# Shaping a nanobody against LRR-7030

The target is LRR-7030 from the gambiae species complex, possibly a single domain of it: MATVSFAYNRLKTVDFCQWEQVTNLTFISFLSNELTSVPNCINRLTNLTAVSFMSNQLNSVTMDAFADMDNLTSLYLSYNNIRSITVHEGRYPKQLQQLFLRGNKHKCDNHLFGQPFCSVDIDFKPSSRTSDWSRNENALKRQLSIIV

The starting nanobody, numbered sequentially along its chain, is: DVQLVESGGGLVQPGGSLRLSCAASGRTSSINVMGWFRQAPGKEREFVVAIVRGGGTVDAVSLEGRFTISRDNAKNTVYLQINSLRPEDTAVYYCASEKPSPDPEDRFFIGFGYWGQGTLVTVSS

The two are predicted to dock like this:
Amino acid sequence: MATVSFAYNRLKTVDFCQWEQVTNLTFISFLSNELTSVPNCINRLTNLTAVSFMSNQLNSVTMDAFADMDNLTSLYLSYNNIRSITVHEGRYPKQLQQLFLRGNKHKCDNHLFGQPFCSVDIDFKPSSRTSDWSRNENALKRQLSIIV
Amino acid sequence: DVQLVESGGGLVQPGGSLRLSCAASGRTSSINVMGWFRQAPGKEREFVVAIVRGGGTVDAVSLEGRFTISRDNAKNTVYLQINSLRPEDTAVYYCASEKPSPDPEDRFFIGFGYWGQGTLVTVSS
């Protein structure tokens, strides 16, 4: 297992589009940077099993950024400003099992006890009008553990 | 511990090129990432580029690919090639390498925790 960390470096933007495949890299961390978006071409790192963006400044995430990462099982998004995560049909990491979302500040609503309730919206969008997406969406929801 | 020593800084004209070197010594066998940062007068230190063991590189997007990192594993040395130099590239350039987290339960490294003394690059007309 090969791991790499870019933690604590005030990184604002990062680009992997010139990256050649490295077969032994399975984990990468951007913990505690200033990223406002997922790094460009991160999905060229196809052997990653986990990637961390904990404690950055992400406000929305589209799972298209992780499409074709067939080994990705864990995605760490805790302590960002994420309001929504968009999942387009067929354009997401199909083996994803754990999604860490603790500490995101999404739109807050009151609930019965007067305490603010804040959650990240996960928006599942079909690619077409077919009925198969609702079945695939339910399968993904069963597979995915959302950890808050 | 890891020691990092930069060299190759100096005065260059706009449009020129310069190659910086960073020699690593000490307990280098577990270092997976090395990189370059810079600090211009009156500004905060900023990331330039890094190289990962196995050859992959990560660039700061704002630098438009003018900065190229390479590694000589036999010498434990990384190089920074700076092309098309501009006056705003004037800075002290620091070599850095990753440092393990002191928390044994933390599965994330601190990132860049070992630092060189820096080498000055001045770009003037």
């Amino acid at each position: 297992m090969a791991t790499v960390s870019f933690a604590y470096n005030r990184l604002k933007t990062v680009d992997f589009c010139q990256w050649e495949q490295v077969t032994n890299l399975t984990f990468i961390s951007f913990l505690s940077n200033e990223l406002t978006s997922v790094p460009n071409c991160i999905n060229r790192l196809t052997n990653l099993t986990a990637v961390s963006f904990m404690s950055n400044q992400l406000n929305s995430v589209t799972m298209d950024a992780f499409a074709d990462m067939d080994n990705l099982t864990s995605l760490y998004l805790s302590y960002n400003n994420i309001r929504s995560i968009t999942v387009h049909e067929g354009r997401y990491p199909k083996q994803l099992q754990q999604l860490f979302l603790r500490g995101n500040k999404h739109k807050c609503d009151n609930h019965l006890f007067g305490q603010p309730f804040c959650s990240v919206d996960i928006d599942f969008k079909p690619s077409s009008r077919t009925s198969d997406w609702s079945r695939n969406e339910n399968a993904l929801k069963r597979q995915l553990s959302i950890i808050v | 511990d890891v020691q990092l020593v930069e060299s190759g800084g100096g005065l260059v004209q706009p449009g020129g090129s310069l190659r910086l070197s960073c020699a690593a010594s000490g307990r280098t066998s577990s270092i997976n990432v090395m990189g370059w940062f810079r600090q211009a007068p009156g500004k905060e230190r900023e990331f330039v580029v890094a190289i990962v063991r196995g050859g992959g590189t990560v660039d700061a997007v704002s630098l438009e690919g003018r900065f190229t990192i390479s590694r000589d594993n036999a010498k434990n040395t990384v190089y920074l090639q700076i092309n098309s130099l501009r006056p705003e590239d004037t800075a002290v350039y620091y070599c850095a390498s990753e440092k393990p987290s002191p928390d044994p339960e933390d599965r994330f490294f601190i990132g860049f925790g070992y630092w060189g003394q820096g080498t000055l690059v001045t770009v003037s007309s």

All structures and binding outcomes here are computer predictions about the interface, not measurements.

## CDR3 and the target's strands

What happens when the binder's CDR3 loop takes R107G, I110L and F112D? The design scores below the starting sequence, which remains the incumbent, the best design so far. The edits remove a positive charge and replace an aromatic ring with an acid, but neither binder has a reliable placement, so contacts cannot explain the result.

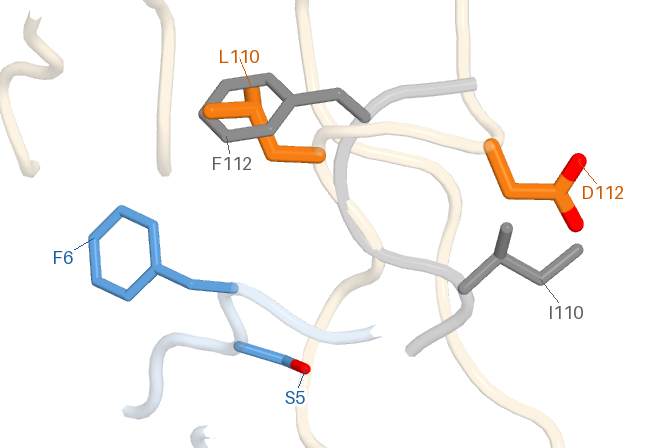
I110L and F112D near target Ser5 and Phe6, with the old binder laid onto the new pose, old side chains gray, new ones orange and target residues blue. Dashes in these pictures mark polar contacts in a single prediction; a bond that most other predictions lack is treated as absent in the text.

How does R107A fare alongside F108L? This design scores far above the incumbent and replaces it. A credible complex now appears, with binder Ala107 against target Thr3 and binder Leu108 against target Phe27 and Tyr76. Leucine plausibly suits these aromatic strand residues by covering their nonpolar faces, though either edit could be responsible.

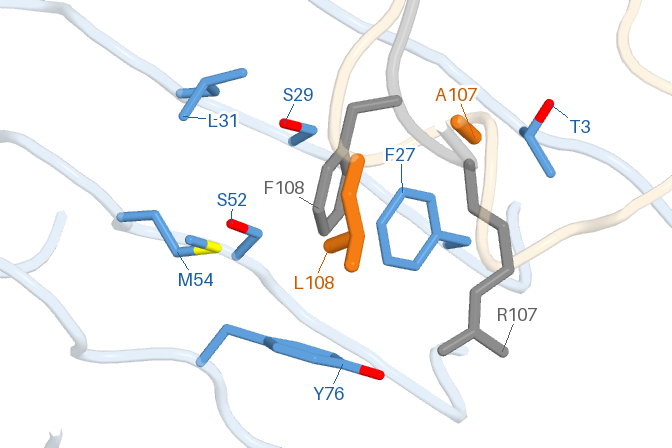
F108L and R107A, with target Thr3, Phe27 and Tyr76.

## The loops around target Trp19, Phe6 and Ser5

What if G56R in CDR2 accompanies I110V in CDR3? The pair scores far below the incumbent. Binder Gly56 had grazed target Trp19, and Ile110 had made a backbone hydrogen bond to target Ser5; the variant cannot be placed with confidence. Arginine may demand room, or restrict a turn that glycine allows.

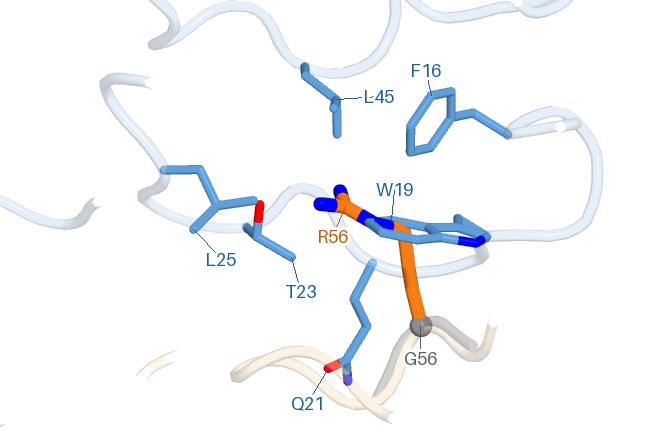
G56R near target Phe16, Trp19 and Gln21, with the variant laid onto the earlier design's pose.

And G56K, together with V33A in CDR1? The result scores far below the incumbent. Binder Val33 had rested against target Val4 and Phe6, and no dependable pose remains. Alanine offers that hydrophobic patch less surface, while lysine adds bulk and charge near target Trp19. Either could contribute.

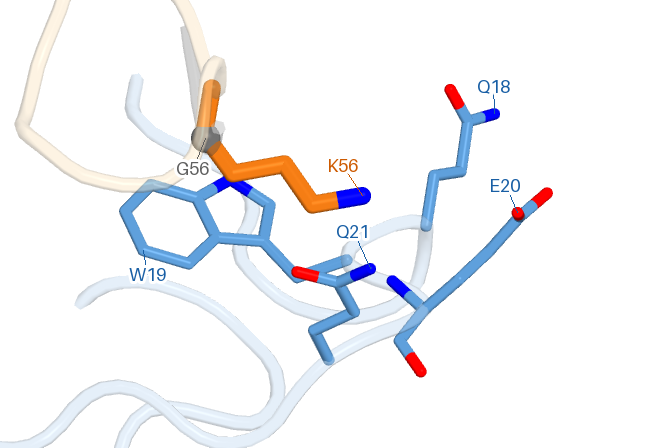
G56K beside target Gln18, Trp19, Glu20 and Gln21.

Where do F109Q and G111H take CDR3? They yield a design that scores far below the incumbent, with its placement uncertain. Previously, binder Phe109 met target Leu31, and Gly111 skimmed target Ser5 and Ala7. Polar glutamine may be a poor partner for leucine, and histidine may crowd the loop.

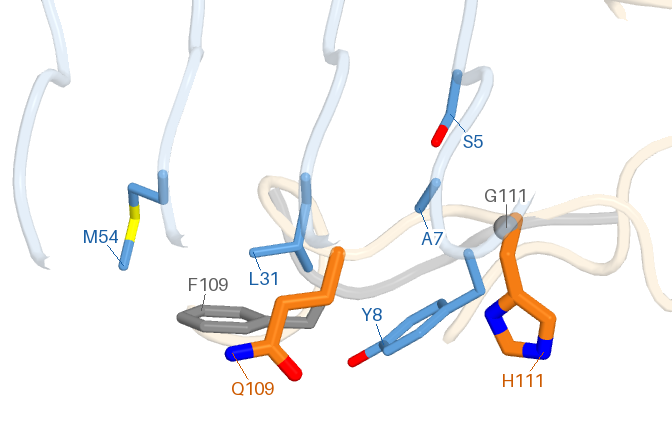
F109Q and G111H among target Ser5, Ala7 and Leu31.

What comes of leucines across CDR2 and CDR3, through V52L, I110L and G111L? This design scores far below the incumbent, and its pose shifts. Binder Leu52 keeps valine's partners, target Phe6 and Trp19, and adds Phe16. Leu111 leans on target Ser5, but position 110 loses its backbone hydrogen bond there.

Elsewhere, binder Gly54 and Thr57 gain backbone bonds with target Glu20 and Asp15. Bonds from binder Asn32 to target Thr3 and from Thr57 to target Trp19 disappear, as does binder Phe37's contact with target Asn9. The new contacts apparently fail to repay those displaced.

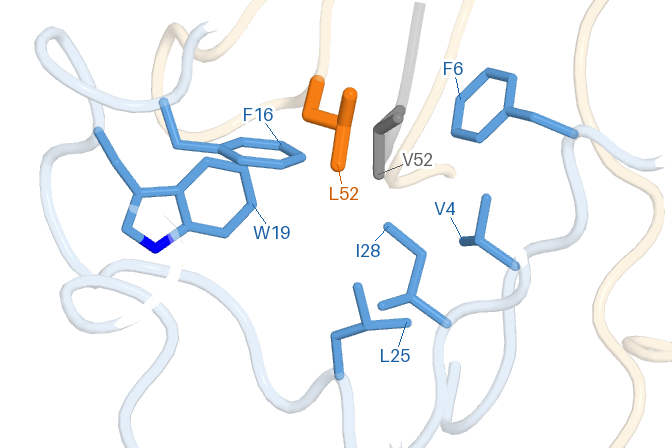
V52L with target Phe6, Phe16 and Trp19.

## CDR1 and the start of the target chain

How does N32L in CDR1 combine with A107R and F109Y in CDR3? The combination scores above the incumbent, and all three edits carry forward. Binder Asn32 had contacted target Thr3 and Val4, hydrogen-bonding to the Thr3 backbone. Leu32 instead lies against Ala2 and Val4, a plausible hydrophobic match.

Binder position 107 switches from target Thr3 to Phe27, while Tyr109 has no consistent contact where phenylalanine had met target Leu31. No edit is isolated, but arginine's return suggests that Leu108 mattered in the earlier gain.

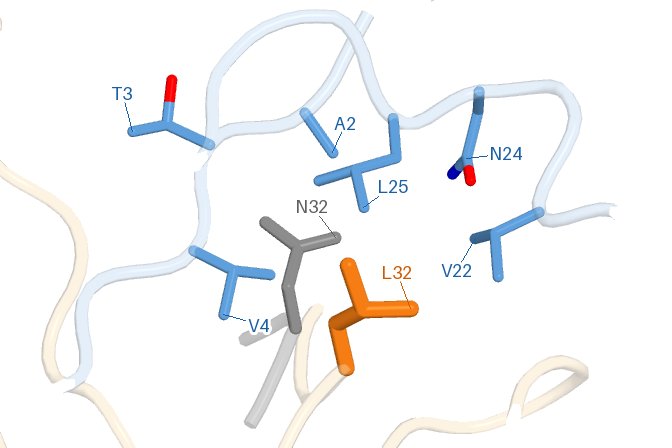
N32L beside target Ala2, Thr3 and Val4.

## The CDR2 turn and the CDR3 face

What do G56K and I110F do in this setting? The design scores far below the incumbent. Binder Gly56 had only brushed target Trp19, and Ile110 by now only brushed target Ser5 and Ala7. With larger residues there, no trustworthy pose emerges, so light contact need not mean spare room.

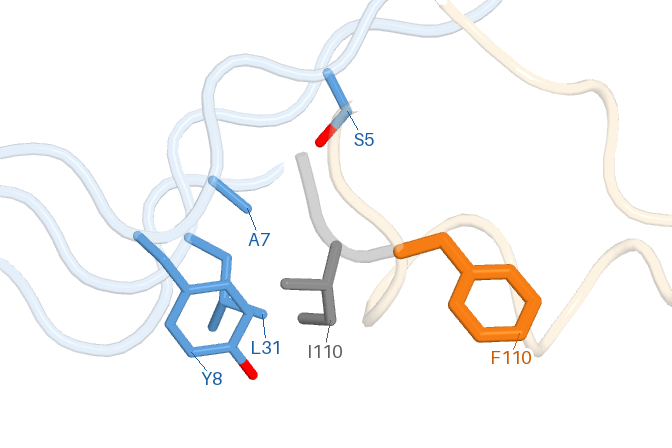
I110F near target Ser5, Ala7, Tyr8 and Leu31.

What about G54R in CDR2, paired with I110V? Together they score far below the incumbent. Binder Arg54, like glycine, only skims target Glu20, Gln21 and Val22, forming no salt bridge, while Val110 gains a backbone hydrogen bond to target Ser5. These contacts leave the drop unexplained.

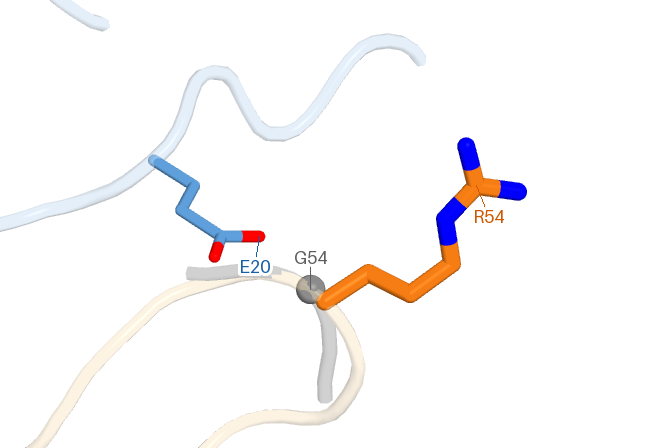
G54R beside target Glu20.

Does the picture change with G54L and Y109L? This design also scores far below the incumbent, and has no convincing placement. Binder Gly54 had lain at the fringe of target Glu20 to Val22, and Tyr109 had lacked a steady partner. With so little direct contact to lose, altered loop shape is one possible cause.

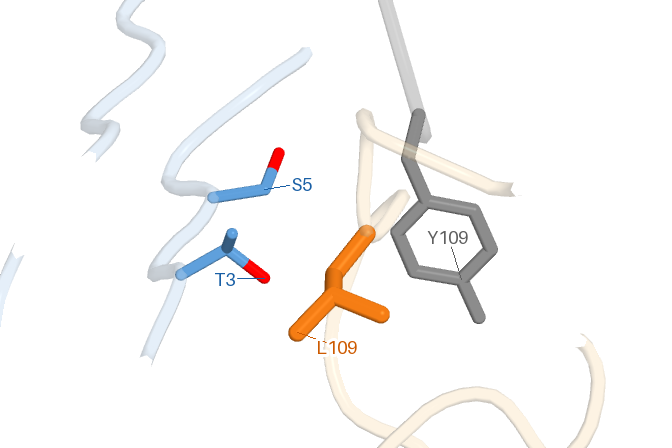
Y109L with target Thr3 and Ser5.

How do R53H and G56R in CDR2 fare with R107P? They score far below the incumbent, leaving the pose unresolved. Binder Arg53 and Gly56 had lightly touched target Val22 and Trp19, respectively, and Arg107 had lain against target Phe27. Proline shortens that reach and constrains the backbone, although the CDR2 edits may matter as much.

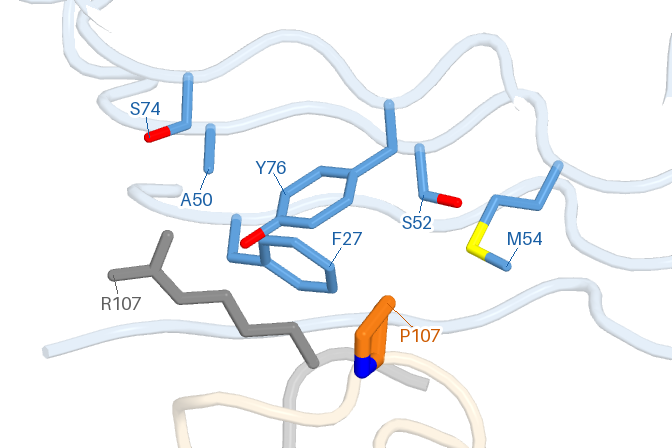
R107P near target Phe27, Ala50 and Tyr76.

What if G54R comes with R107S? The design scores below the incumbent. Binder Arg54 stays marginal to target Glu20 and Val22. Ser107 trades arginine's packing against target Phe27 for glancing contacts with Thr3, Ser5, Phe27 and Ser29, perhaps leaving the ring less covered.

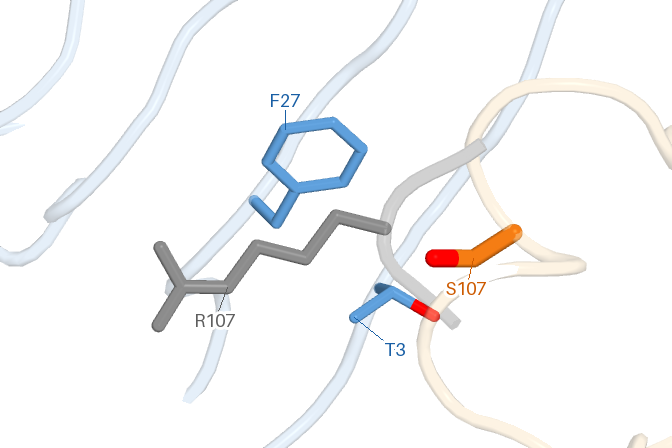
R107S near target Thr3 and Phe27, with the old binder laid onto the new pose.

What follows from R107K and F112G in CDR3? The variant scores far below the incumbent and cannot be reliably positioned. Binder Arg107 had met target Phe27, and Phe112 had met target Phe6. Lysine preserves charge and much of the length, so the missing ring is the likelier cause, though it is not tested alone.

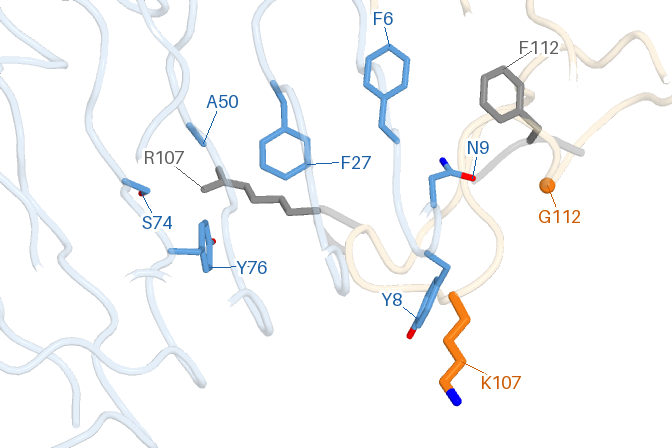
R107K and F112G near target Phe27 and Phe6, with the variant laid onto the earlier design's pose.

## Around target Val4 and its neighbors

How does V52I in CDR2 work with E98L in CDR3? The pair scores far below the incumbent. Binder Leu98 settles against target Val4, where glutamate had only grazed Thr3 and Val4, but Ile52 retains target Trp19 without Phe6. Binder Val58 exchanges target Leu11 for Phe16, framework Phe47 loses target Asn9, and Thr57 loses its backbone bond to target Trp19. A slightly larger residue at 52 may unsettle this whole surface.

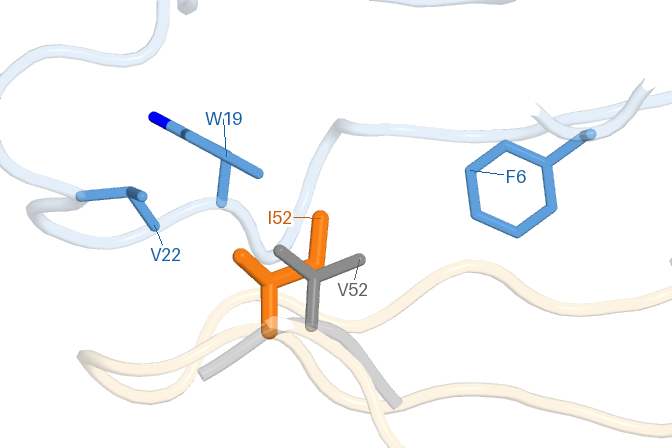
V52I among target Phe6, Trp19 and Val22.

What happens with V33A, R53I and G56D? This design scores far below the incumbent, with no clear binding arrangement. It trims the binder valine that met target Val4 and Phe6, and makes CDR2 more negative where it had brushed target Val22 and Trp19. Both charges at 56 have now accompanied losses, suggesting that size or backbone freedom matters there, though other edits always come along.

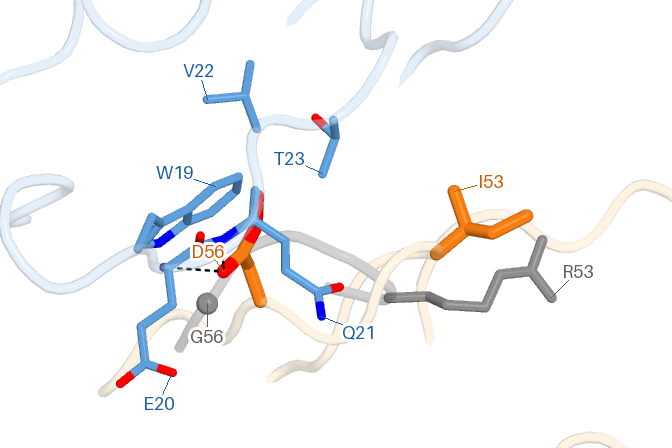
G56D and R53I near target Trp19, Glu20 and Val22.

And E98L combined with I110M? The design scores above the incumbent and takes its place. Binder Leu98 again turns a faint contact into packing against target Val4. Where isoleucine had skimmed target Ser5 and Ala7, Met110 lies along Thr3 and Ser5 and makes a backbone hydrogen bond to Ser5. Its flexible, unbranched side chain may fit this strand more easily. E98L has now appeared in both a loss and a gain, so its companion edit matters.

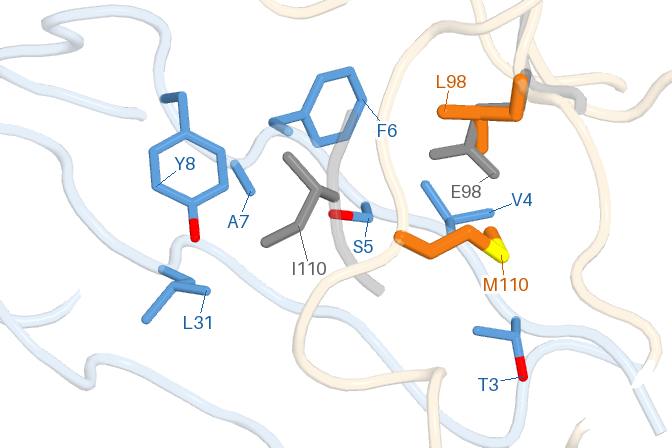
I110M and E98L along target Thr3, Val4 and Ser5.

What do L32I and a return to phenylalanine, L108F, bring? They score far below the incumbent. Binder Ile32 gives up leucine's contact with target Ala2 and merely brushes Thr3 and Val4. Phe108 keeps target Phe27 and Tyr76, adds Ser52 and Met54, and makes backbone hydrogen bonds to Ser5 and Ser29. However, binder Val52 loses target Val4 and Phe6, and Met110 loses target Thr3. Local gains may come at the expense of the wider fit.

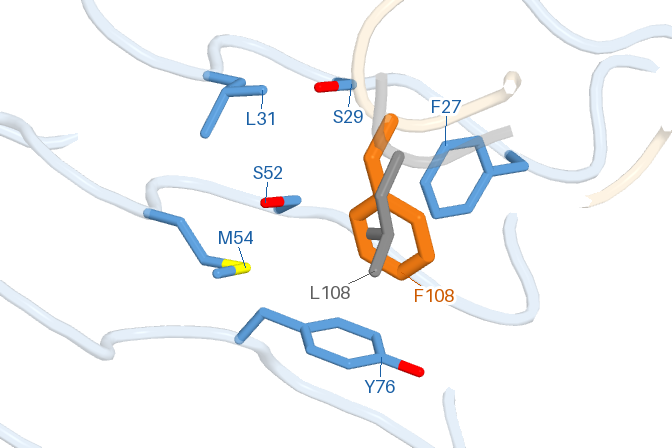
L108F with target Phe27, Ser52, Met54 and Tyr76.

How do V33I, M110Y and F112Y fare? The design scores far below the incumbent, and its pose is uncertain. Each edit enlarges an engaged binder residue: Val33 at target Val4 and Phe6, Met110 at target Thr3 and Ser5, and Phe112 at target Phe6. Crowding or a buried hydroxyl could be responsible.

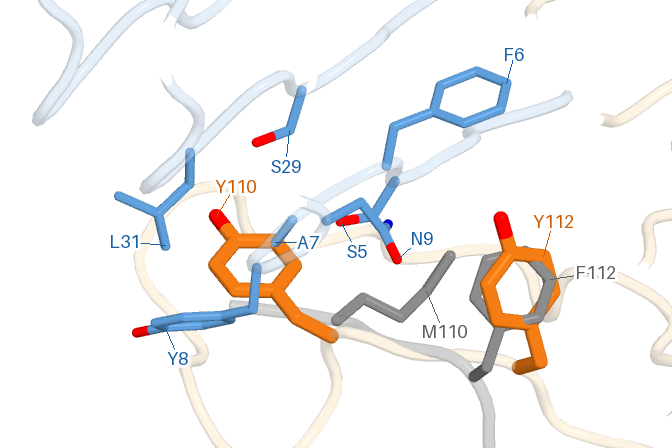
M110Y and F112Y near target Ser5, Phe6 and Ala7.

## The whole interface

The best design overall carries N32L, E98L, F108L, F109Y and I110M, with Arg107 restored. It scores far above the start, and its interface is confidently predicted.

Its sequence is: DVQLVESGGGLVQPGGSLRLSCAASGRTSSILVMGWFRQAPGKEREFVVAIVRGGGTVDAVSLEGRFTISRDNAKNTVYLQINSLRPEDTAVYYCASLKPSPDPEDRLYMGFGYWGQGTLVTVSS

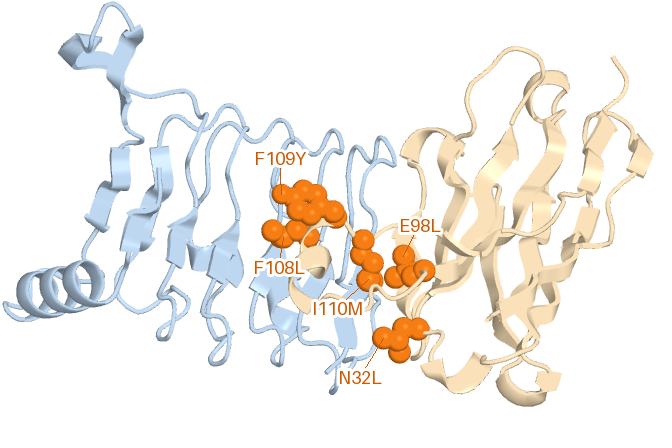
The final complex, with the target pale blue, the binder pale orange and side chains that differ from the start as orange spheres.

The predictions favor closely fitted hydrophobic side chains over target Ala2, Val4 and Phe6, supplied by binder Leu32, Val33, Val52, Leu98 and Phe112. Binder Phe37, Phe47 and Val58 extend this surface across target Asn9, Leu11 and Val14. Backbone hydrogen bonds link binder Thr57 to target Trp19, and the flexible Met110 to target Ser5.

On the neighboring surface, they favor a long side chain at binder 107 and leucine at 108 against target Phe27, with Leu108 also reaching Tyr76. Binder Tyr109 meets target Leu31 in the final model.

They disfavor replacing binder Gly54, Gly56 or Gly111, resizing Val33 or Val52, putting a ring at 110, and removing the ring at 112. Because every design combines edits, these cautions describe patterns in predicted binding, and the effect of each edit alone remains uncertain.